# Designing a minibinder against a PilZ domain protein

The target is a PilZ domain-containing protein from Alphaproteobacteria, and the sequence used may represent just one domain of it.

Target sequence: MTTSSVKKGAEKIQSIREGLSYMRAHKRRTVVWPATFYVANFEFSSTLYDISLSGIRIKLPLPLANGTEASVKIRNKVQLKARVVWHAGEFLGLQFIDDADEVRDALGDMATGLY

The binder is a helical miniprotein of 94 residues.

Starting design: SKALKEALTALYIVEYLIQQSKSLDKVKALIKSEKRKNITRKALSKFSSEKQLDQFFDSLDKAYEKAKKANSLSLFVSDAAKIIAKQREIVLSN

Modelled complex:
Amino acid sequence: MTTSSVKKGAEKIQSIREGLSYMRAHKRRTVVWPATFYVANFEFSSTLYDISLSGIRIKLPLPLANGTEASVKIRNKVQLKARVVWHAGEFLGLQFIDDADEVRDALGDMATGLY
Amino acid sequence: SKALKEALTALYIVEYLIQQSKSLDKVKALIKSEKRKNITRKALSKFSSEKQLDQFFDSLDKAYEKAKKANSLSLFVSDAAKIIAKQREIVLSN
């Protein structure tokens, strides 16, 4: 294990912390919406319970590693790329890969009241 | 690599779904699904030969038939974990 490998690990942890701070800065809405979660070519039906311009919390007891790339189709209307940022019990926390403006545009009416 | 992470994630998901199954009927539906087999084969194809993937699925089928005869879900879960671990080593070595 080289110094370069240690640096990559530290940079990944720093990126995750910055993403979590970014997510905390956005207003969240509690909802109960159907969602389809896509990961490694698998598809899972789930329920979305929290939404903001930076991410979502879904009910899916699939303890995926942080950083796992995926996508989510919300209310069978819009599909957004995301990464896993935490899991706890039956829930996954996902950060959208697109920025807040792109997410707002994609969500349309579903973004009402988000900032 | 991104492809390697996808292959390892696919194996993790297969094992996790098996572990969460509550009956041999649900395990049968899970491992006999041609759609799920195709998804898994696609995720593993960069790190496993067609022959290795055939052997992986055949081993799961044989483990299911053994567990069915023994009427033992826990036997299948144990055997499947070993089969998946062997496949994971193939993925990591290629």
């Amino acid at each position: 294990m080289t110094t370069s490998s240690v640096k990559k690990g530290a940079e990944k942890i720093q990126s995750i912390r910055e993403g979590l701070s970014y997510m905390r800065a956005h207003k969240r809405r509690t909802v109960v919406w159907p969602a389809t979660f896509y990961v490694a070519n698998f598809e899972f039906s789930s329920t979305l319970y929290d939404i903001s311009l930076s991410g979502i919390r879904i009910k899916l007891p699939l303890p995926l590693a942080n950083g796992t790339e995926a996508s989510v189709k919300i209310r069978n209307k819009v599909q957004l790329k995301a990464r896993v940022v935490w899991h706890a019990g039956e829930f996954l926390g996902l950060q959208f890969i697109d920025d807040a403006d792109e997410v707002r545009d994609a969500l349309g009416d579903m973004a009402t009241g988000l900032y | 690599s991104k492809a390697l992470k996808e292959a390892l994630t696919a194996l993790y998901i297969v094992e996790y779904l098996i572990q969460q199954s509550k009956s041999l009927d649900k395990v049968k539906a899970l491992i006999k699904s041609e759609k799920r087999k195709n998804i898994t084969r696609k995720a593993l194809s960069k790190f496993s030969s067609e022959k290795q993937l055939d052997q992986f699925f055949d081993s799961l089928d044989k483990a299911y038939e053994k567990a069915k005869k023994a009427n033992s879900l826990s036997l299948f879960v144990s055997d499947a974990a070993k089969i998946i671990a062997k496949q994971r080593e193939i993925v990591l070595s290629n």

The site on the target comprises the strand residues Val39, Phe42, Phe44, Thr68 and Glu69, together with the loop residues Ala40, Asn41 and Leu60 through Leu64. The binder faces it with helices 1 and 3. All structures and binding outcomes here are computed predictions, not measurements.

Every change is made in the binder, and each variant is compared with its parent, the best design up to that point.

## 1. E6L

E6L is predicted to be harmless, with no gain over the starting design. Glu6, on binder helix 1, only grazes target Ala40, whereas leucine packs against it. This is a reasonable nonpolar pairing, but alanine offers little surface to bury, which may be why it counts for little. The parent is kept.

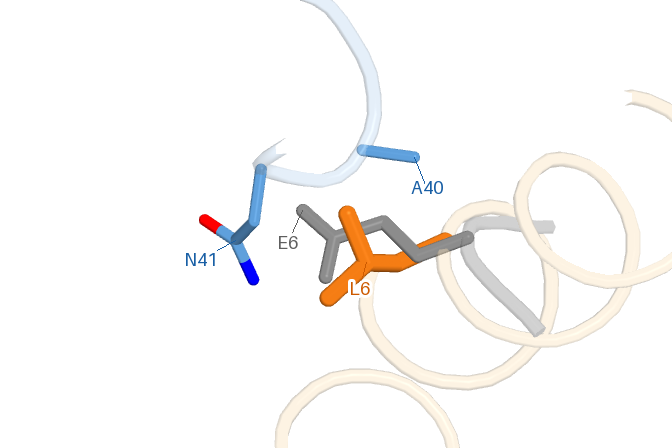
E6L beside target Ala40 and Asn41, with the old side chain in gray, the new one in orange and target residues in blue. Only one of the repeated predictions is pictured each time, with dashes for its possible hydrogen bonds; the text goes by what most predictions agree on, which may be fewer bonds.

## 2. Y16W

With Y16W, predicted binding is stronger. Tyr16, on binder helix 1, hydrogen bonds to the backbone of target Pro61 and rests against target Leu62 and Pro63. Tryptophan preserves these interactions and also packs on Pro61 itself, while binder Ile13 gains contact with target Leu62. The larger indole ring probably covers more of this nonpolar loop while still supplying a hydrogen bond donor. This variant becomes the parent.

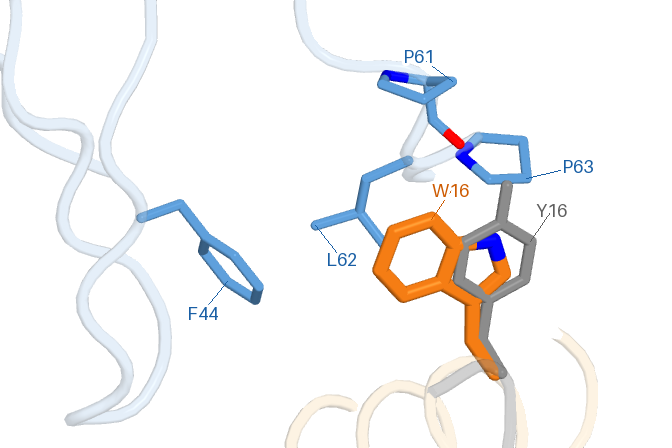
Y16W with target Phe44, Pro61, Leu62 and Pro63.

## 3. L17F

The L17F variant is expected to be a weaker binder. Leu17, on binder helix 1, lies at the fringe of target Phe42 and Phe44, and phenylalanine packs against both. The added contact does not explain the loss, although a rigid ring may be awkward to accommodate here. Leu17 stays.

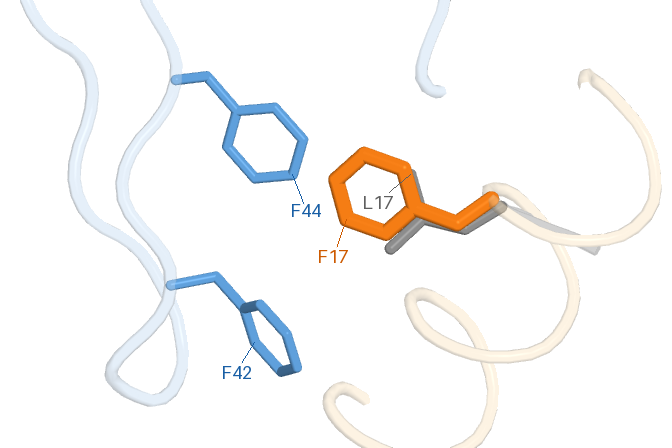
L17F with target Phe42 and Phe44.

## 4. T40V

T40V is predicted to be helpful. On binder helix 3, the old threonine and the new valine both make only glancing contact with target Phe42, so the contacts offer no explanation. Valine has nearly the shape of threonine, with a methyl in place of the hydroxyl, and might better suit the surroundings of an aromatic ring. Val40 is carried forward.

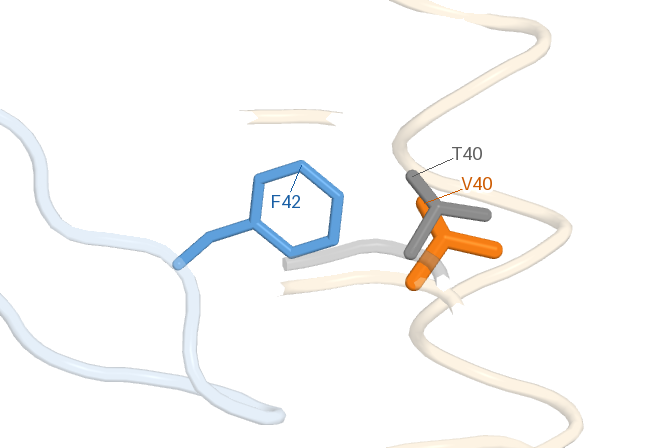
T40V near target Phe42.

## 5. A10V/Y12T

Predicted affinity is higher with A10V/Y12T, a pair of changes on binder helix 1. Ala10 only brushes target Ala40 and Phe42, while the larger valine packs on Phe42. Tyr12 hydrogen bonds to the backbone of target Pro63 and lies against Pro63 and Leu64; threonine keeps only the packing on Pro63. Binder Thr9 also loses its packing on target Ala40.

Better coverage of target Phe42 could outweigh these losses, or removing the bulky tyrosine could let the helix settle. Neither change is tested alone, so the credit belongs to the pair, and both enter the parent.

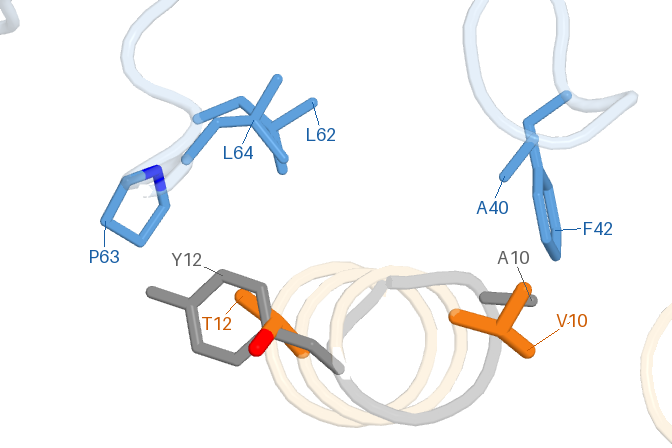
A10V/Y12T with target Ala40, Phe42, Leu62, Pro63 and Leu64.

## 6. I13Q

I13Q is predicted to be very harmful. Ile13, on binder helix 1, sits against target Phe42, Phe44 and Leu62, linking the aromatic patch to the neighboring loop. With glutamine, no reliable bound arrangement emerges, so its contacts cannot be described. The likely cause is the placement of a polar amide among nonpolar groups that cannot replace its hydrogen bonds to water. Ile13 is retained.

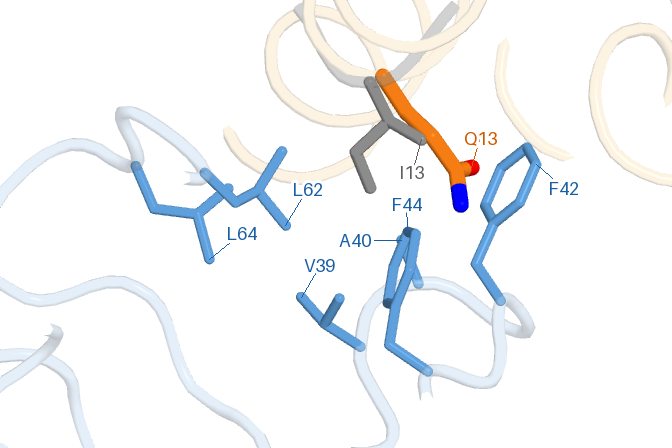
I13Q laid onto the parent's pose, with target Val39, Ala40, Phe42, Phe44, Leu62 and Leu64.

## 7. K42R

K42R leaves predicted binding about the same. Lys42, on binder helix 3, just reaches target Asn41, and arginine does likewise. The positive charge is preserved, and the guanidinium group finds no new partner on the target. The parent stands.

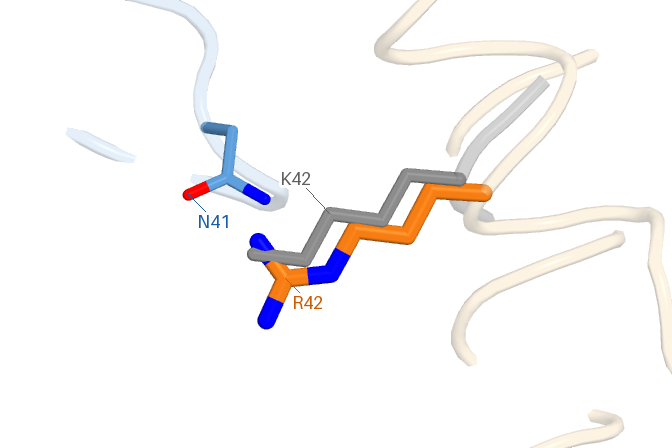
K42R near target Asn41.

## 8. K42E

Reversing the charge with K42E is predicted to be harmless. Glutamate gives up the faint contact between binder Lys42 and target Asn41 and forms no lasting replacement. The sign of the charge here appears to matter little, and the change is not adopted.

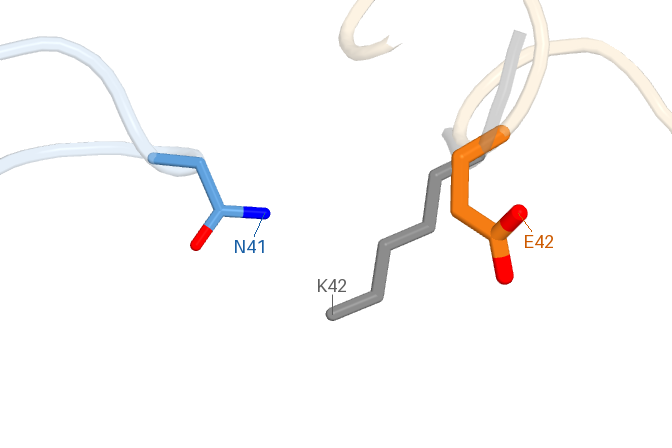
K42E near target Asn41.

## 9. K42A

Predicted affinity is essentially unchanged by K42A. Alanine, unlike binder Lys42, has no persistent contact with target Asn41 or its neighbors. Since most of the side chain can be removed without cost, this position probably lies outside the working interface. Lysine remains.

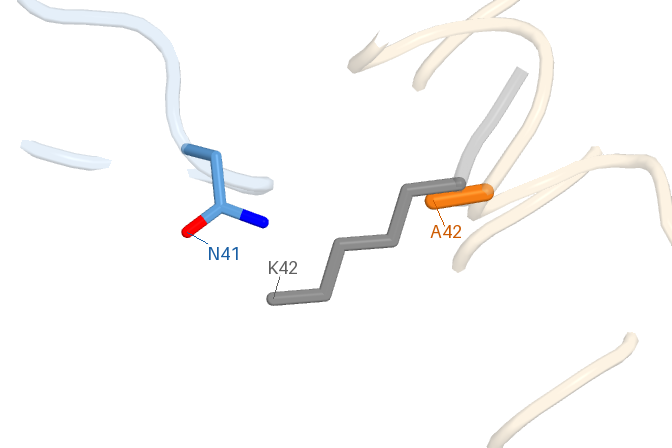
K42A near target Asn41.

## 10. T9K

T9K is expected to make a much weaker binder. Thr9, on binder helix 1, lightly touches target Val39, Ala40, Leu64 and Thr68. Lysine packs against the last three, so a lack of contact is not the evident problem. More plausibly, its long chain crowds the space, or its charge is partly shielded from water in largely nonpolar surroundings. The parent keeps Thr9.

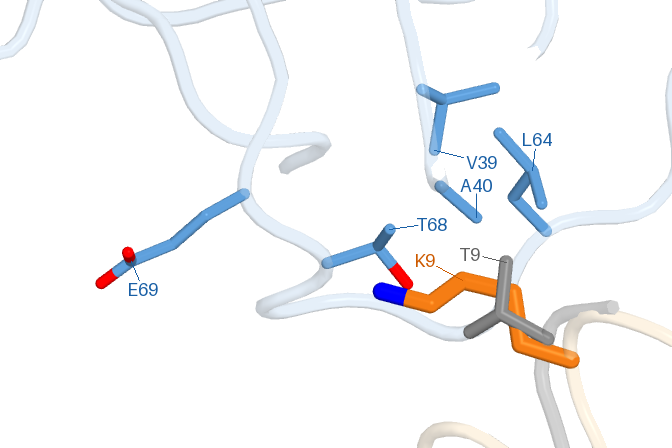
T9K with target Val39, Ala40, Leu64, Thr68 and Glu69.

## 11. Q19K/S78A

Q19K/S78A has no appreciable effect on predicted binding. Binder position 19 is on helix 1 and position 78 on helix 5, and neither holds a contact with the target before or after. The added charge and the lost hydroxyl presumably lie too far from the site to matter. Neither change is kept.

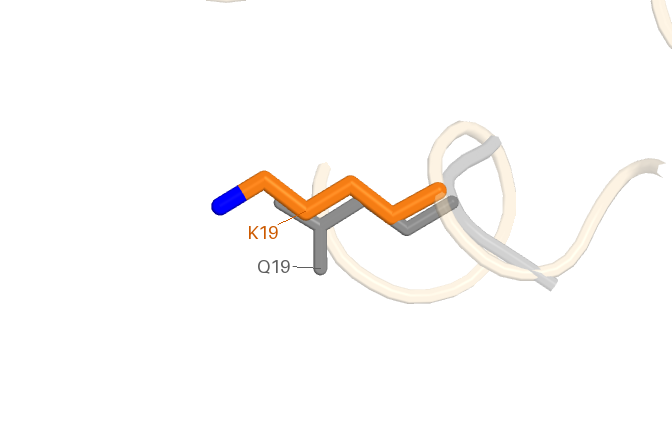
Q19K, with no target residue close enough to be drawn.

## 12. K2H

The change K2H is predicted to be harmless. Lys2, near the start of binder helix 1, forms a salt bridge with target Glu69, while the shorter, mostly neutral histidine makes no stable contact. An ion pair at the rim of an interface competes with water, which may explain why this one is dispensable. Lys2 stays in the parent.

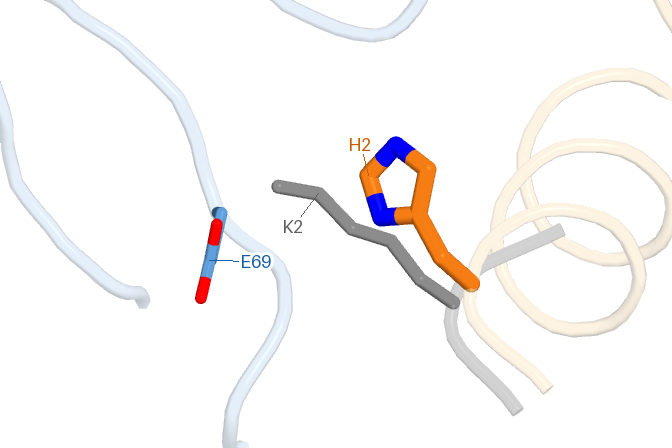
K2H with target Glu69.

## 13. V10A/I39T

Predicted binding is weaker for V10A/I39T. Returning binder position 10 to alanine reduces its packing on target Phe42 to a light touch on Ala40 and Phe42. On binder helix 3, Thr39 still lies against target Asn41 and Phe42, as Ile39 does, but is smaller and more polar. Binder Glu6 gains a hydrogen bond to target Asn41 and binder Thr9 regains packing on target Ala40, without making up the difference.

Both changes withdraw nonpolar surface from target Phe42, a plausible cause of the loss, though their shares cannot be separated. Val10 and Ile39 remain.

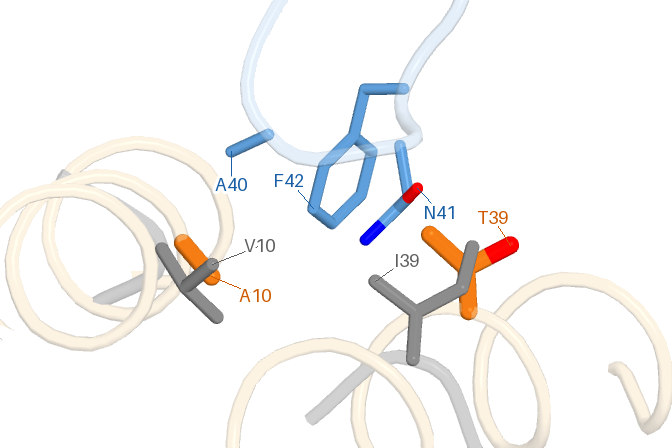
V10A/I39T with target Ala40, Asn41 and Phe42.

## 14. W16E/K42R

For W16E/K42R, predicted affinity is far lower. In this parent, binder Trp16 packs on target Phe44, Pro61, Leu62 and Pro63 and hydrogen bonds to the Pro61 backbone. Glutamate keeps only the packing on Leu62 and Pro63. Binder Ile13 also loses target Leu62, and binder Leu17 loses target Phe42. A new hydrogen bond from binder Gln20 to the target Pro61 backbone does not compensate.

Binder Arg42 still only skims target Asn41, and K42R alone is neutral in variant 7, so W16E is very probably responsible. A carboxylate can neither cover the loop as indole does nor donate a hydrogen bond. The parent is unchanged.

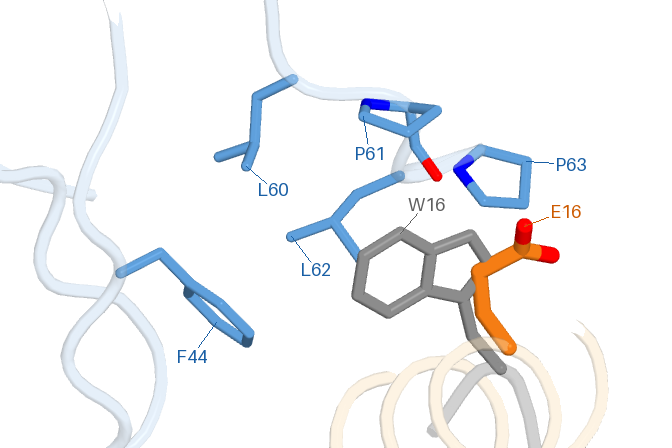
W16E with target Phe44, Leu60, Pro61, Leu62 and Pro63.

## 15. L17M

L17M is expected to bind about as well as the parent. Binder Leu17, which in this parent packs on target Phe42, gives way to a methionine that reaches both Phe42 and Phe44. Binder Ile13 also picks up target Val39. The flexible chain may adapt where the phenylalanine of variant 3, tried in an earlier parent, does not. The extra contact brings no gain, and leucine is kept.

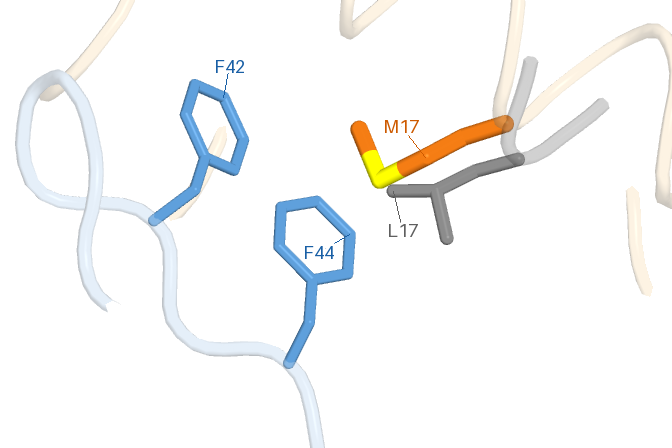
L17M with target Phe42 and Phe44.

## 16. L17V

With L17V, predicted affinity holds level. The smaller valine packs on target Phe44, whereas binder Leu17 packs on target Phe42. This position seems to accept nonaromatic, nonpolar side chains of several shapes, whichever ring they meet. Leu17 again remains.

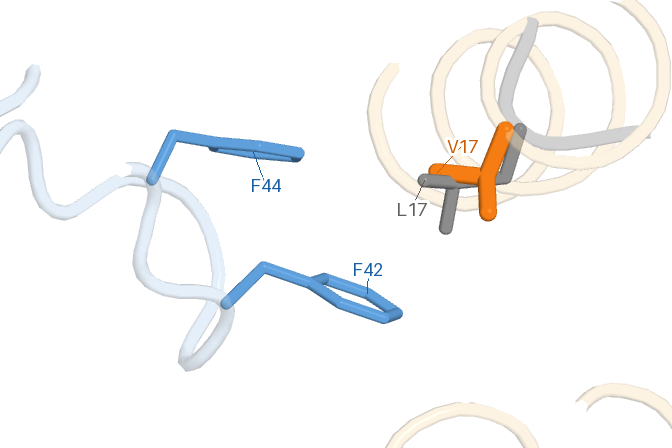
L17V with target Phe42 and Phe44.

## 17. E6K

E6K makes little difference to predicted binding. Binder Glu6 sits at the margin of target Ala40 and Asn41, and lysine packs on Ala40. Acidic, basic and nonpolar residues all fare similarly here, as would suit a partly exposed edge position. The change is not taken up.

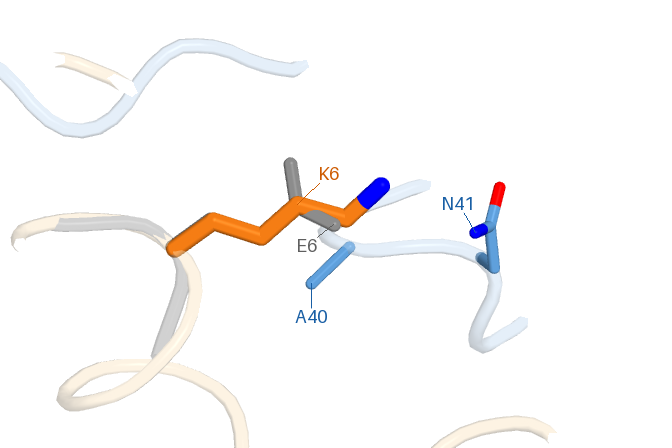
E6K with target Ala40 and Asn41.

## 18. L17M/K42F

Together, the changes in L17M/K42F are predicted to be harmless. Binder Met17 again extends the packing from target Phe42 to Phe44, while the new phenylalanine at binder position 42 only grazes target Asn41, as lysine does. With L17M neutral alone, the added ring appears to contribute nothing. The parent is kept.

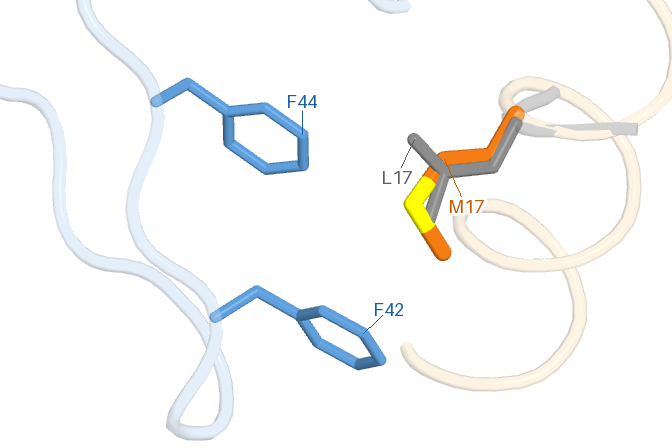
L17M with target Phe42 and Phe44.

## The final design

The best design overall is variant 5, which carries A10V/Y12T/Y16W/T40V relative to the start. Its predicted binding is much stronger than that of the starting design, and its interface is modelled with confidence.

Final design: SKALKEALTVLTIVEWLIQQSKSLDKVKALIKSEKRKNIVRKALSKFSSEKQLDQFFDSLDKAYEKAKKANSLSLFVSDAAKIIAKQREIVLSN

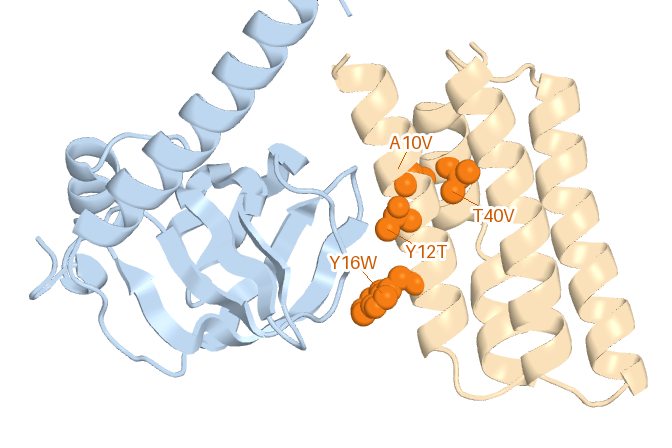
The final complex, with the target in pale blue, the binder in pale orange and the side chains that differ from the start as orange spheres.

## What this target wants from a binder

The predictions favor nonpolar coverage of target Phe42, Phe44 and the Pro61 to Pro63 loop. Binder positions 13 and 16 carry the interface, with isoleucine at 13 spanning both rings and Leu62, and tryptophan at 16 covering the loop and hydrogen bonding to its backbone. Binder Val10, Leu17, Arg36 and Ile39 surround target Phe42. Valine is preferred to threonine at binder position 40, and Val10 with Thr12 is favored as a pair. Binder position 17 accepts leucine, methionine or valine, while positions 2, 6 and 42 tolerate the substitutions tried.

The predictions disfavor glutamine at binder position 13, glutamate at 16, lysine at 9, phenylalanine at 17, and trimming Val10 and Ile39 together. Added contact alone is a poor guide, and the modelled interface does best with well-fitted nonpolar side chains at its center and charges left at its rim.